Biochemist: The target is a bacterial MoaD and/or ThiS family protein: MADTETTIRIPTQLRTLTGGQEEVKAQGATVAEIIEHLERAHPGIRARLLDDKGVRRFVNIFVGDEDIRFLDGLATPLKTGDQITIVPAIAGGA

The starting nanobody, numbered sequentially, is: QVQLQESGGGLVQAGGSLRLSCTASGRSFSTYDMGWFRQAPGKEREFVATVTAFGSLTDYADSVKGRFTISRDNAKNTVYLQMNSLKPEDTAVYYCAASRNFLFDDPSEVDYWGQGTQVTVSS

Structural biologist: All structures and binding effects here are computational predictions, not experimental measurements.

Biochemist: What do the nanobody mutations T52->S and R100->K do?

Structural biologist: T52 hydrogen-bonds to target E36; R100 rests against target D51 and D52, its backbone bonding to target R46. Predicted binding is improved. Both hydrogen bonds persist, and K100 gains a salt bridge with target D52, perhaps outweighing binder T31's lost bonds to the target backbone. Both mutations enter the parent sequence.

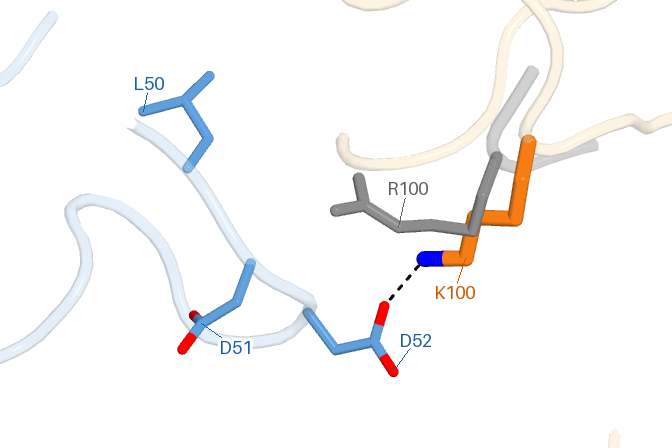
R100->K near target L50, D51 and D52, with the old side chain gray, the new one orange and target residues blue. Each close-up shows one of several predicted models, with close polar atoms joined by dashes; some don't hold up in repeat predictions, and the text doesn't count them.

Biochemist: What about S52->D, G55->W and S56->K?

Structural biologist: S52 and S56 hydrogen-bond to target E36, which G55 only grazes. The trio is predicted to weaken binding greatly. No reliable pose emerges; added bulk, or aspartate's negative charge, may disrupt the bonds around that glutamate.

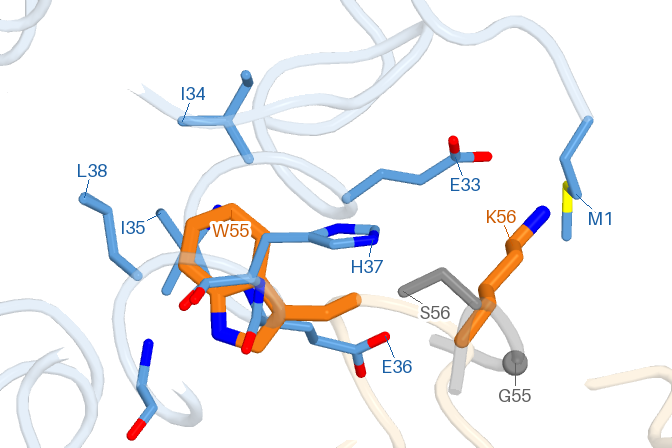
G55->W and S56->K overlaid on the parent pose, near target E33, E36 and H37.

Biochemist: And S52->F, L57->Y and T58->D?

Structural biologist: S52 bonds to target E36, L57 lies against target E36, H37 and R40, and T58 skims R40. This design is expected to be a much weaker binder. Its placement is uncertain, but phenylalanine cannot supply serine's hydrogen bond.

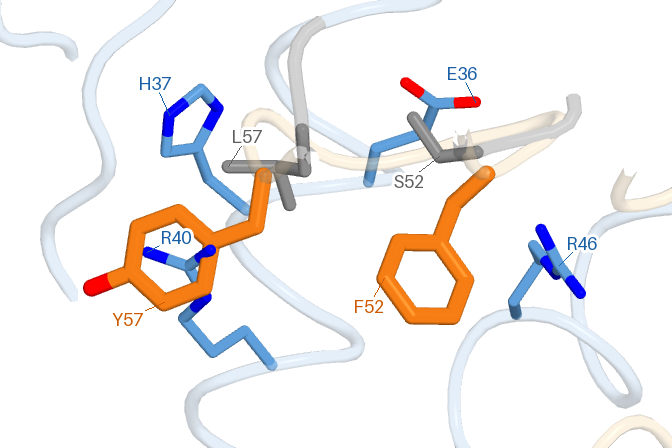
L57->Y and S52->F superimposed on the parent pose, near target E36, H37, R40 and R46.

Biochemist: Suppose G55->Y comes with L57->F?

Structural biologist: G55 hardly meets target E36, while L57 covers target E36, H37 and R40. Predicted binding is sharply reduced, without a dependable pose. The loop may need glycine's small size or flexibility, though neither mutation is isolated.

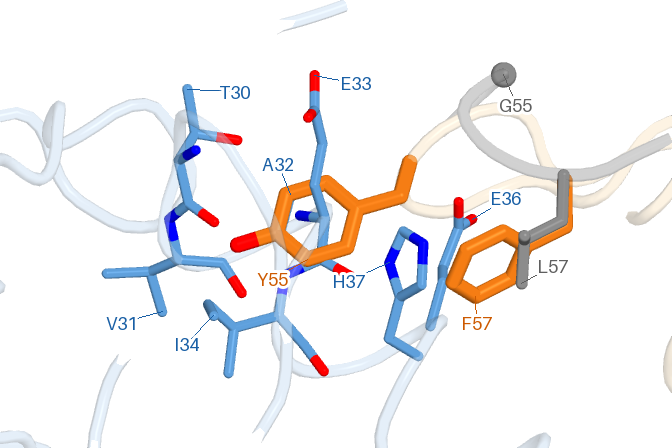
L57->F and G55->Y placed on the parent pose, near target E33, E36 and H37.

Biochemist: How do T31->K, F54->I and L57->W fare?

Structural biologist: T31 touches target D52, F54 nestles among target A32, E36, L50 and L74, and L57 meets target H37 and its neighbors. The combination is expected to hurt badly. The pose is unresolved; isoleucine might fill the partly hydrophobic site less well than phenylalanine.

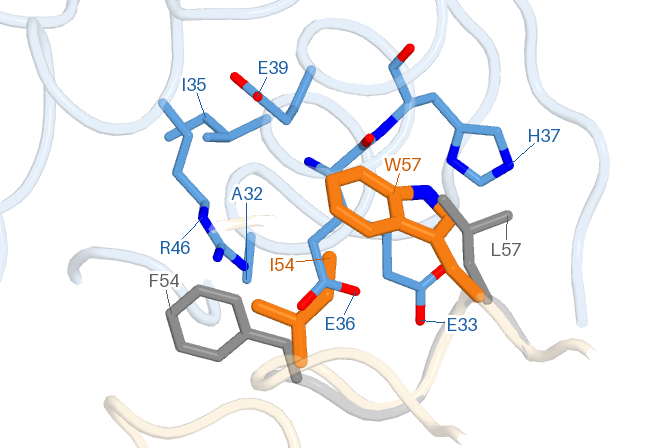
L57->W and F54->I overlaid on the parent pose, near target A32, E36 and H37.

Biochemist: What happens with T31->Y, S56->Y and F102->P?

Structural biologist: T31 contacts target D52, S56 bonds to target E36, and F102 leans on target E39, R40 and R46. These mutations are predicted to impair binding. Y31 reaches target K53 and G54, but Y56 bonds to E36 only through its backbone, and P102 loses R40. Binder K100 also loses its salt bridge and hydrogen bond, so extra packing apparently cannot replace polar contacts.

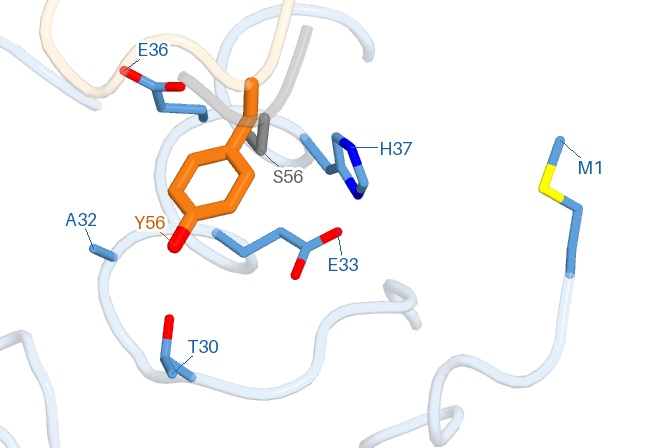
S56->Y beside target A32, E33 and E36.

Biochemist: How about S28->N, S52->R and L103->F?

Structural biologist: S28 hydrogen-bonds to the backbone of target D52, S52 bonds to target E36, and L103 brushes target R40. Predicted binding is greatly reduced, leaving no trustworthy pose. Arginine complements glutamate's charge but may be too long here.

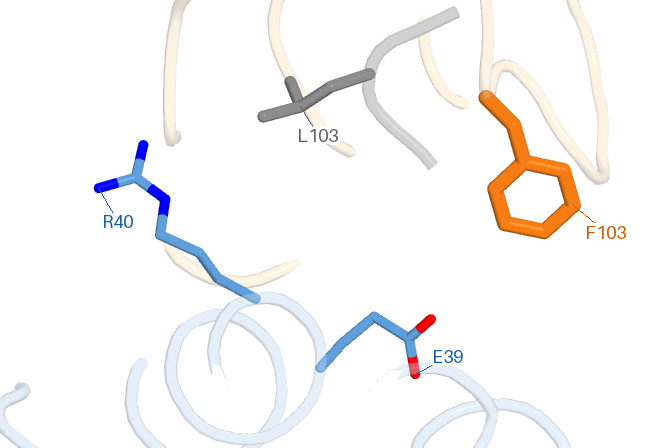
L103->F superimposed on the parent pose, near target E39 and R40.

Biochemist: What of A53->H, F54->N and L57->W?

Structural biologist: The backbones of A53 and F54 bond to target E36, while F54 and L57 pack against it and nearby residues. A far weaker binder is expected. The geometry is uncertain, but polar asparagine seems a poor partner for target L50 and L74.

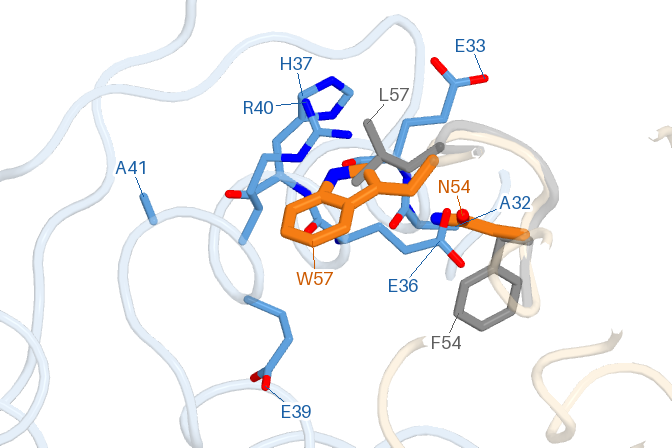
L57->W and F54->N placed on the parent pose, near target A32, E36, H37 and R40.

Biochemist: And T31->S alone?

Structural biologist: T31 rests against target D52. The mutation is predicted to strengthen binding. S31 hydrogen-bonds to that aspartate, probably because dropping the methyl lets the hydroxyl orient better. It joins the parent sequence.

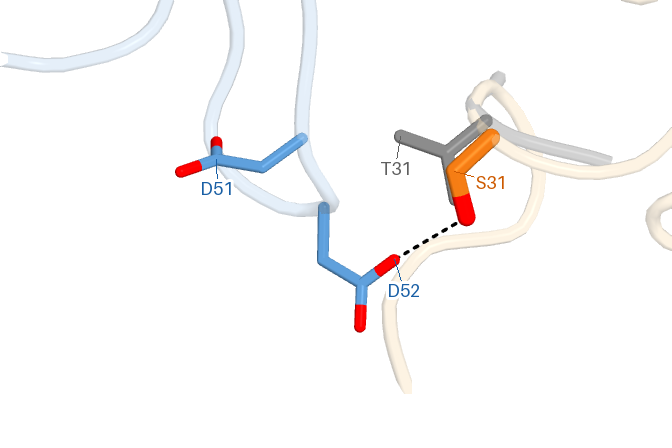
T31->S beside target D51 and D52.

Biochemist: What follows from S31->Y with L57->N?

Structural biologist: S31 has that bond to target D52, and L57 spans target E36, H37 and R40. The pair is expected to hurt substantially. Y31 spreads over target D52, K53, G54 and L74 but loses the bond, while N57 trades its packing for a hydrogen bond to R40. Either loss could matter.

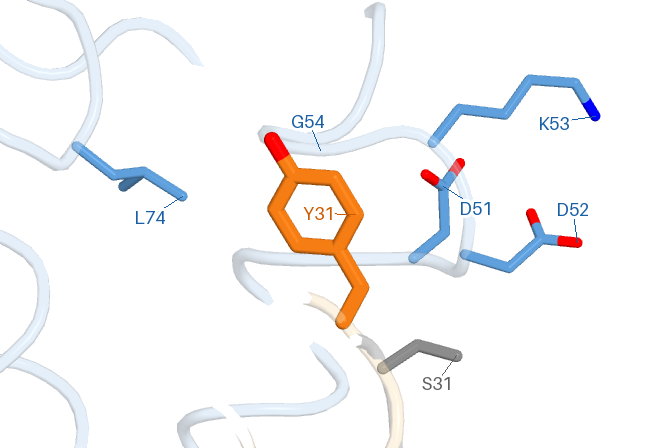
S31->Y near target D52, K53, G54 and L74.

Biochemist: Consider S31->I, S52->T and L57->Y.

Structural biologist: The serines bond to target D52 and E36 respectively, and L57 sits against target E36, H37 and R40. Predicted binding is reduced. T52 keeps its bond and Y57 keeps leucine's partners, but I31 merely touches target D51 and D52. That missing hydrogen bond may contribute, as may binder D33 nearing the like-charged target E36.

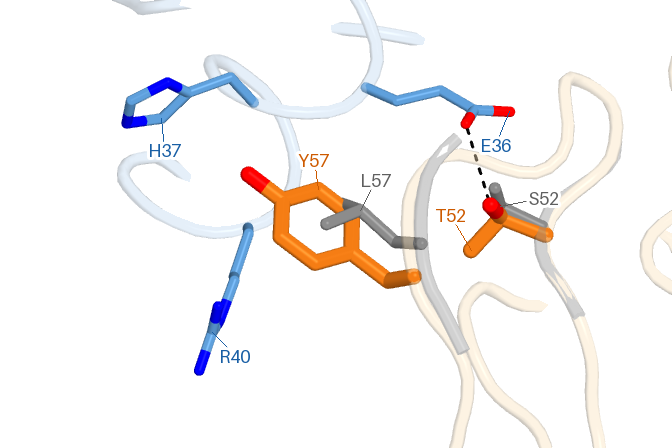
L57->Y and S52->T beside target E36, H37 and R40.

Biochemist: What do L57->I and K100->T give?

Structural biologist: L57 packs along the target helix, and K100 pairs with target D52. They are predicted to impair binding severely. No convincing pose remains; threonine cannot form the salt bridge, and isoleucine's branching may fit poorly.

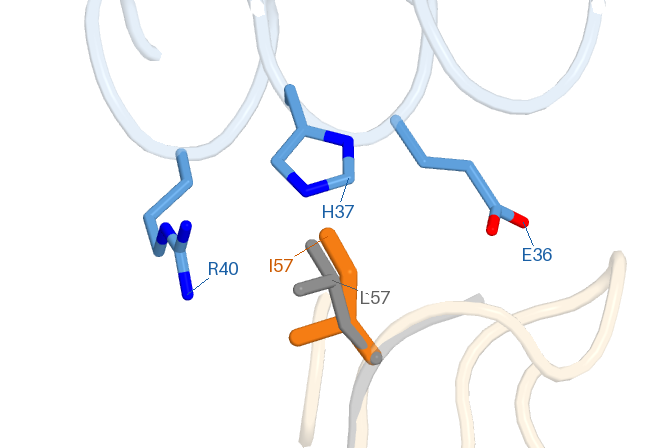
L57->I overlaid on the parent pose, near target E36, H37 and R40.

Biochemist: And S56->N by itself?

Structural biologist: S56 touches target E33 and bonds to target E36 through both backbone and side chain. Predicted binding is greatly reduced. With no reliable pose, I can only infer that this spot needs serine's compact hydroxyl, and polarity alone is insufficient.

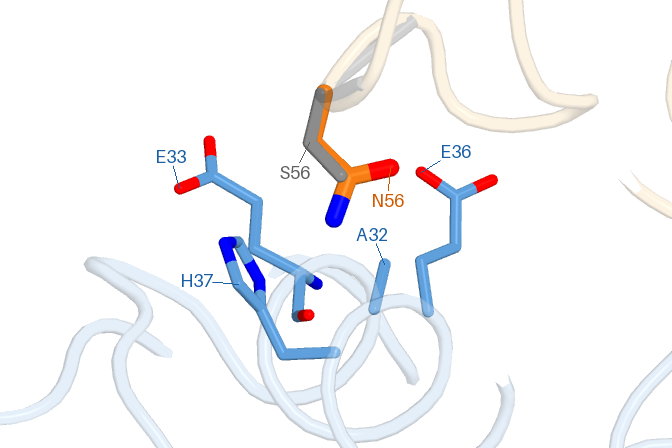
S56->N superimposed on the parent pose, near target E33, E36 and H37.

Biochemist: What about A53->L with F54->N?

Structural biologist: Both backbones bond to target E36, and F54's ring reaches target A32, L50 and L74. This is expected to be a much weaker binder. The pose is again uncertain, as in every design replacing F54, suggesting the ring is an anchor.

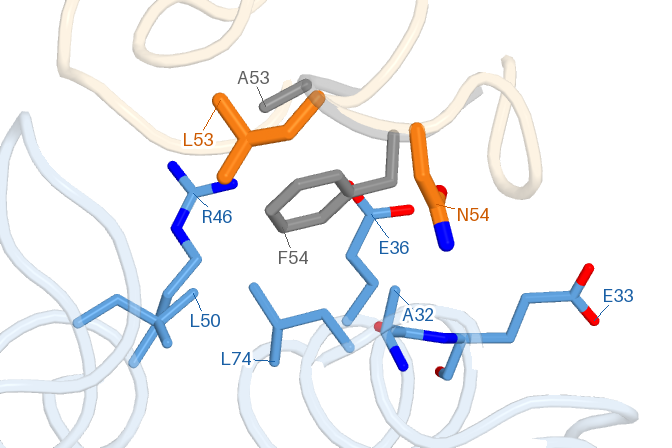
F54->N and A53->L placed on the parent pose, near target A32, E36, L50 and L74.

Biochemist: How do A53->Q, L57->F and N101->R turn out?

Structural biologist: A53's backbone bonds to target E36, L57 contacts target E36, H37 and R40, and N101 grazes target R46. Together they are expected to help. Q53 adds packing and a hydrogen bond with R46, a plausible source of the gain. F57 keeps leucine's partners, which suggests G55->Y was the problem in its earlier pairing, and R101 stays peripheral. All three enter the parent sequence.

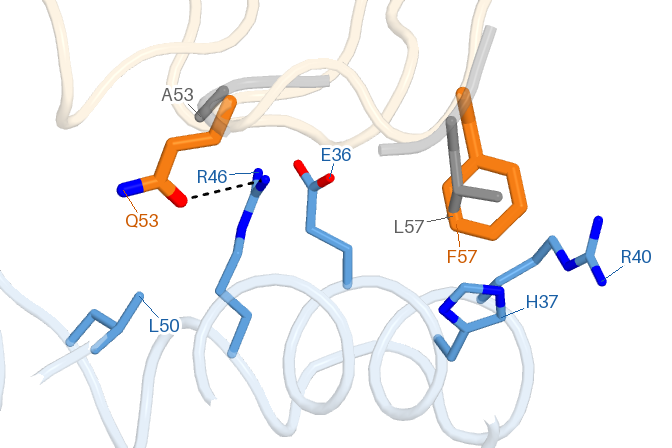
L57->F and A53->Q beside target E36, H37, R40 and R46.

Biochemist: And S31->I with Q53->A?

Structural biologist: S31 bonds to target D52, and Q53 to target R46 and E36. The pair is predicted to weaken binding. I31 only packs against target D51 and D52, and A53 retains just the backbone bond to E36. Both side-chain hydrogen bonds vanish, so either could be responsible.

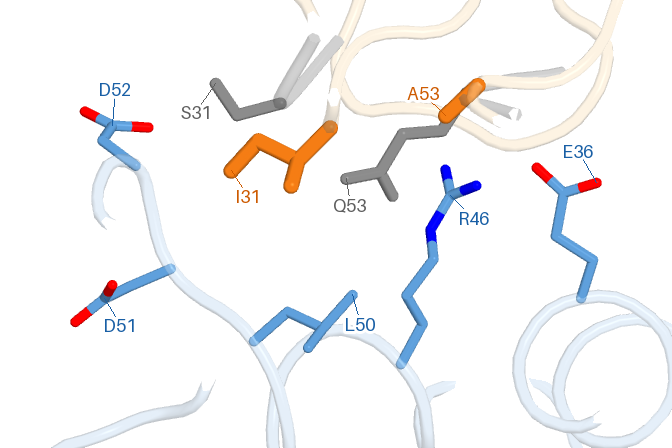
Q53->A and S31->I near target E36, R46, D51 and D52.

Biochemist: Which design is best overall?

Structural biologist: The one carrying T31->S, T52->S, A53->Q, L57->F, R100->K and N101->R. Its predicted binding is greatly improved over the start, with a confidently modelled interface: QVQLQESGGGLVQAGGSLRLSCTASGRSFSSYDMGWFRQAPGKEREFVATVSQFGSFTDYADSVKGRFTISRDNAKNTVYLQMNSLKPEDTAVYYCAASKRFLFDDPSEVDYWGQGTQVTVSS

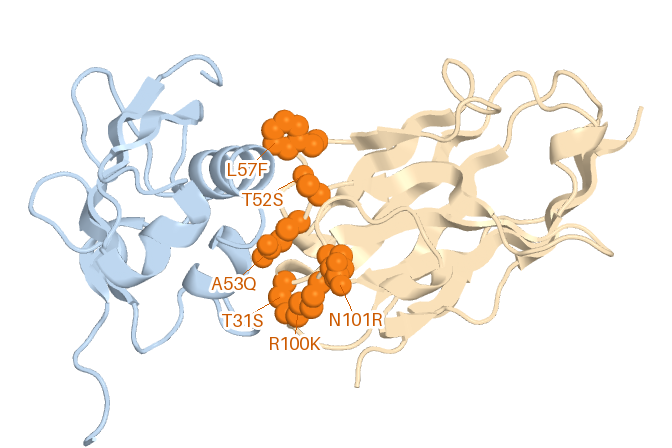
The final complex, with the target pale blue, the binder pale orange and side chains differing from the start as orange spheres.

Biochemist: So what does this target want?

Structural biologist: The predictions favor small hydroxyl side chains at binder positions 52 and 56, which join the loop's backbone in holding target E36. Target D52 takes a hydrogen bond from binder S31 and a salt bridge from K100, while target R46 pairs with binder D33 and Q53. For packing, they favor binder F54 against target A32, L50 and L74, phenylalanine or leucine at 57 over target H37 and R40, and binder F102 against target E39, R40 and R46.

They disfavor even asparagine at binder position 56. On less direct evidence from combined mutations, they also argue against bulk at 31, 52 or 55, removing the ring at 54, and giving up the positive charge at 100.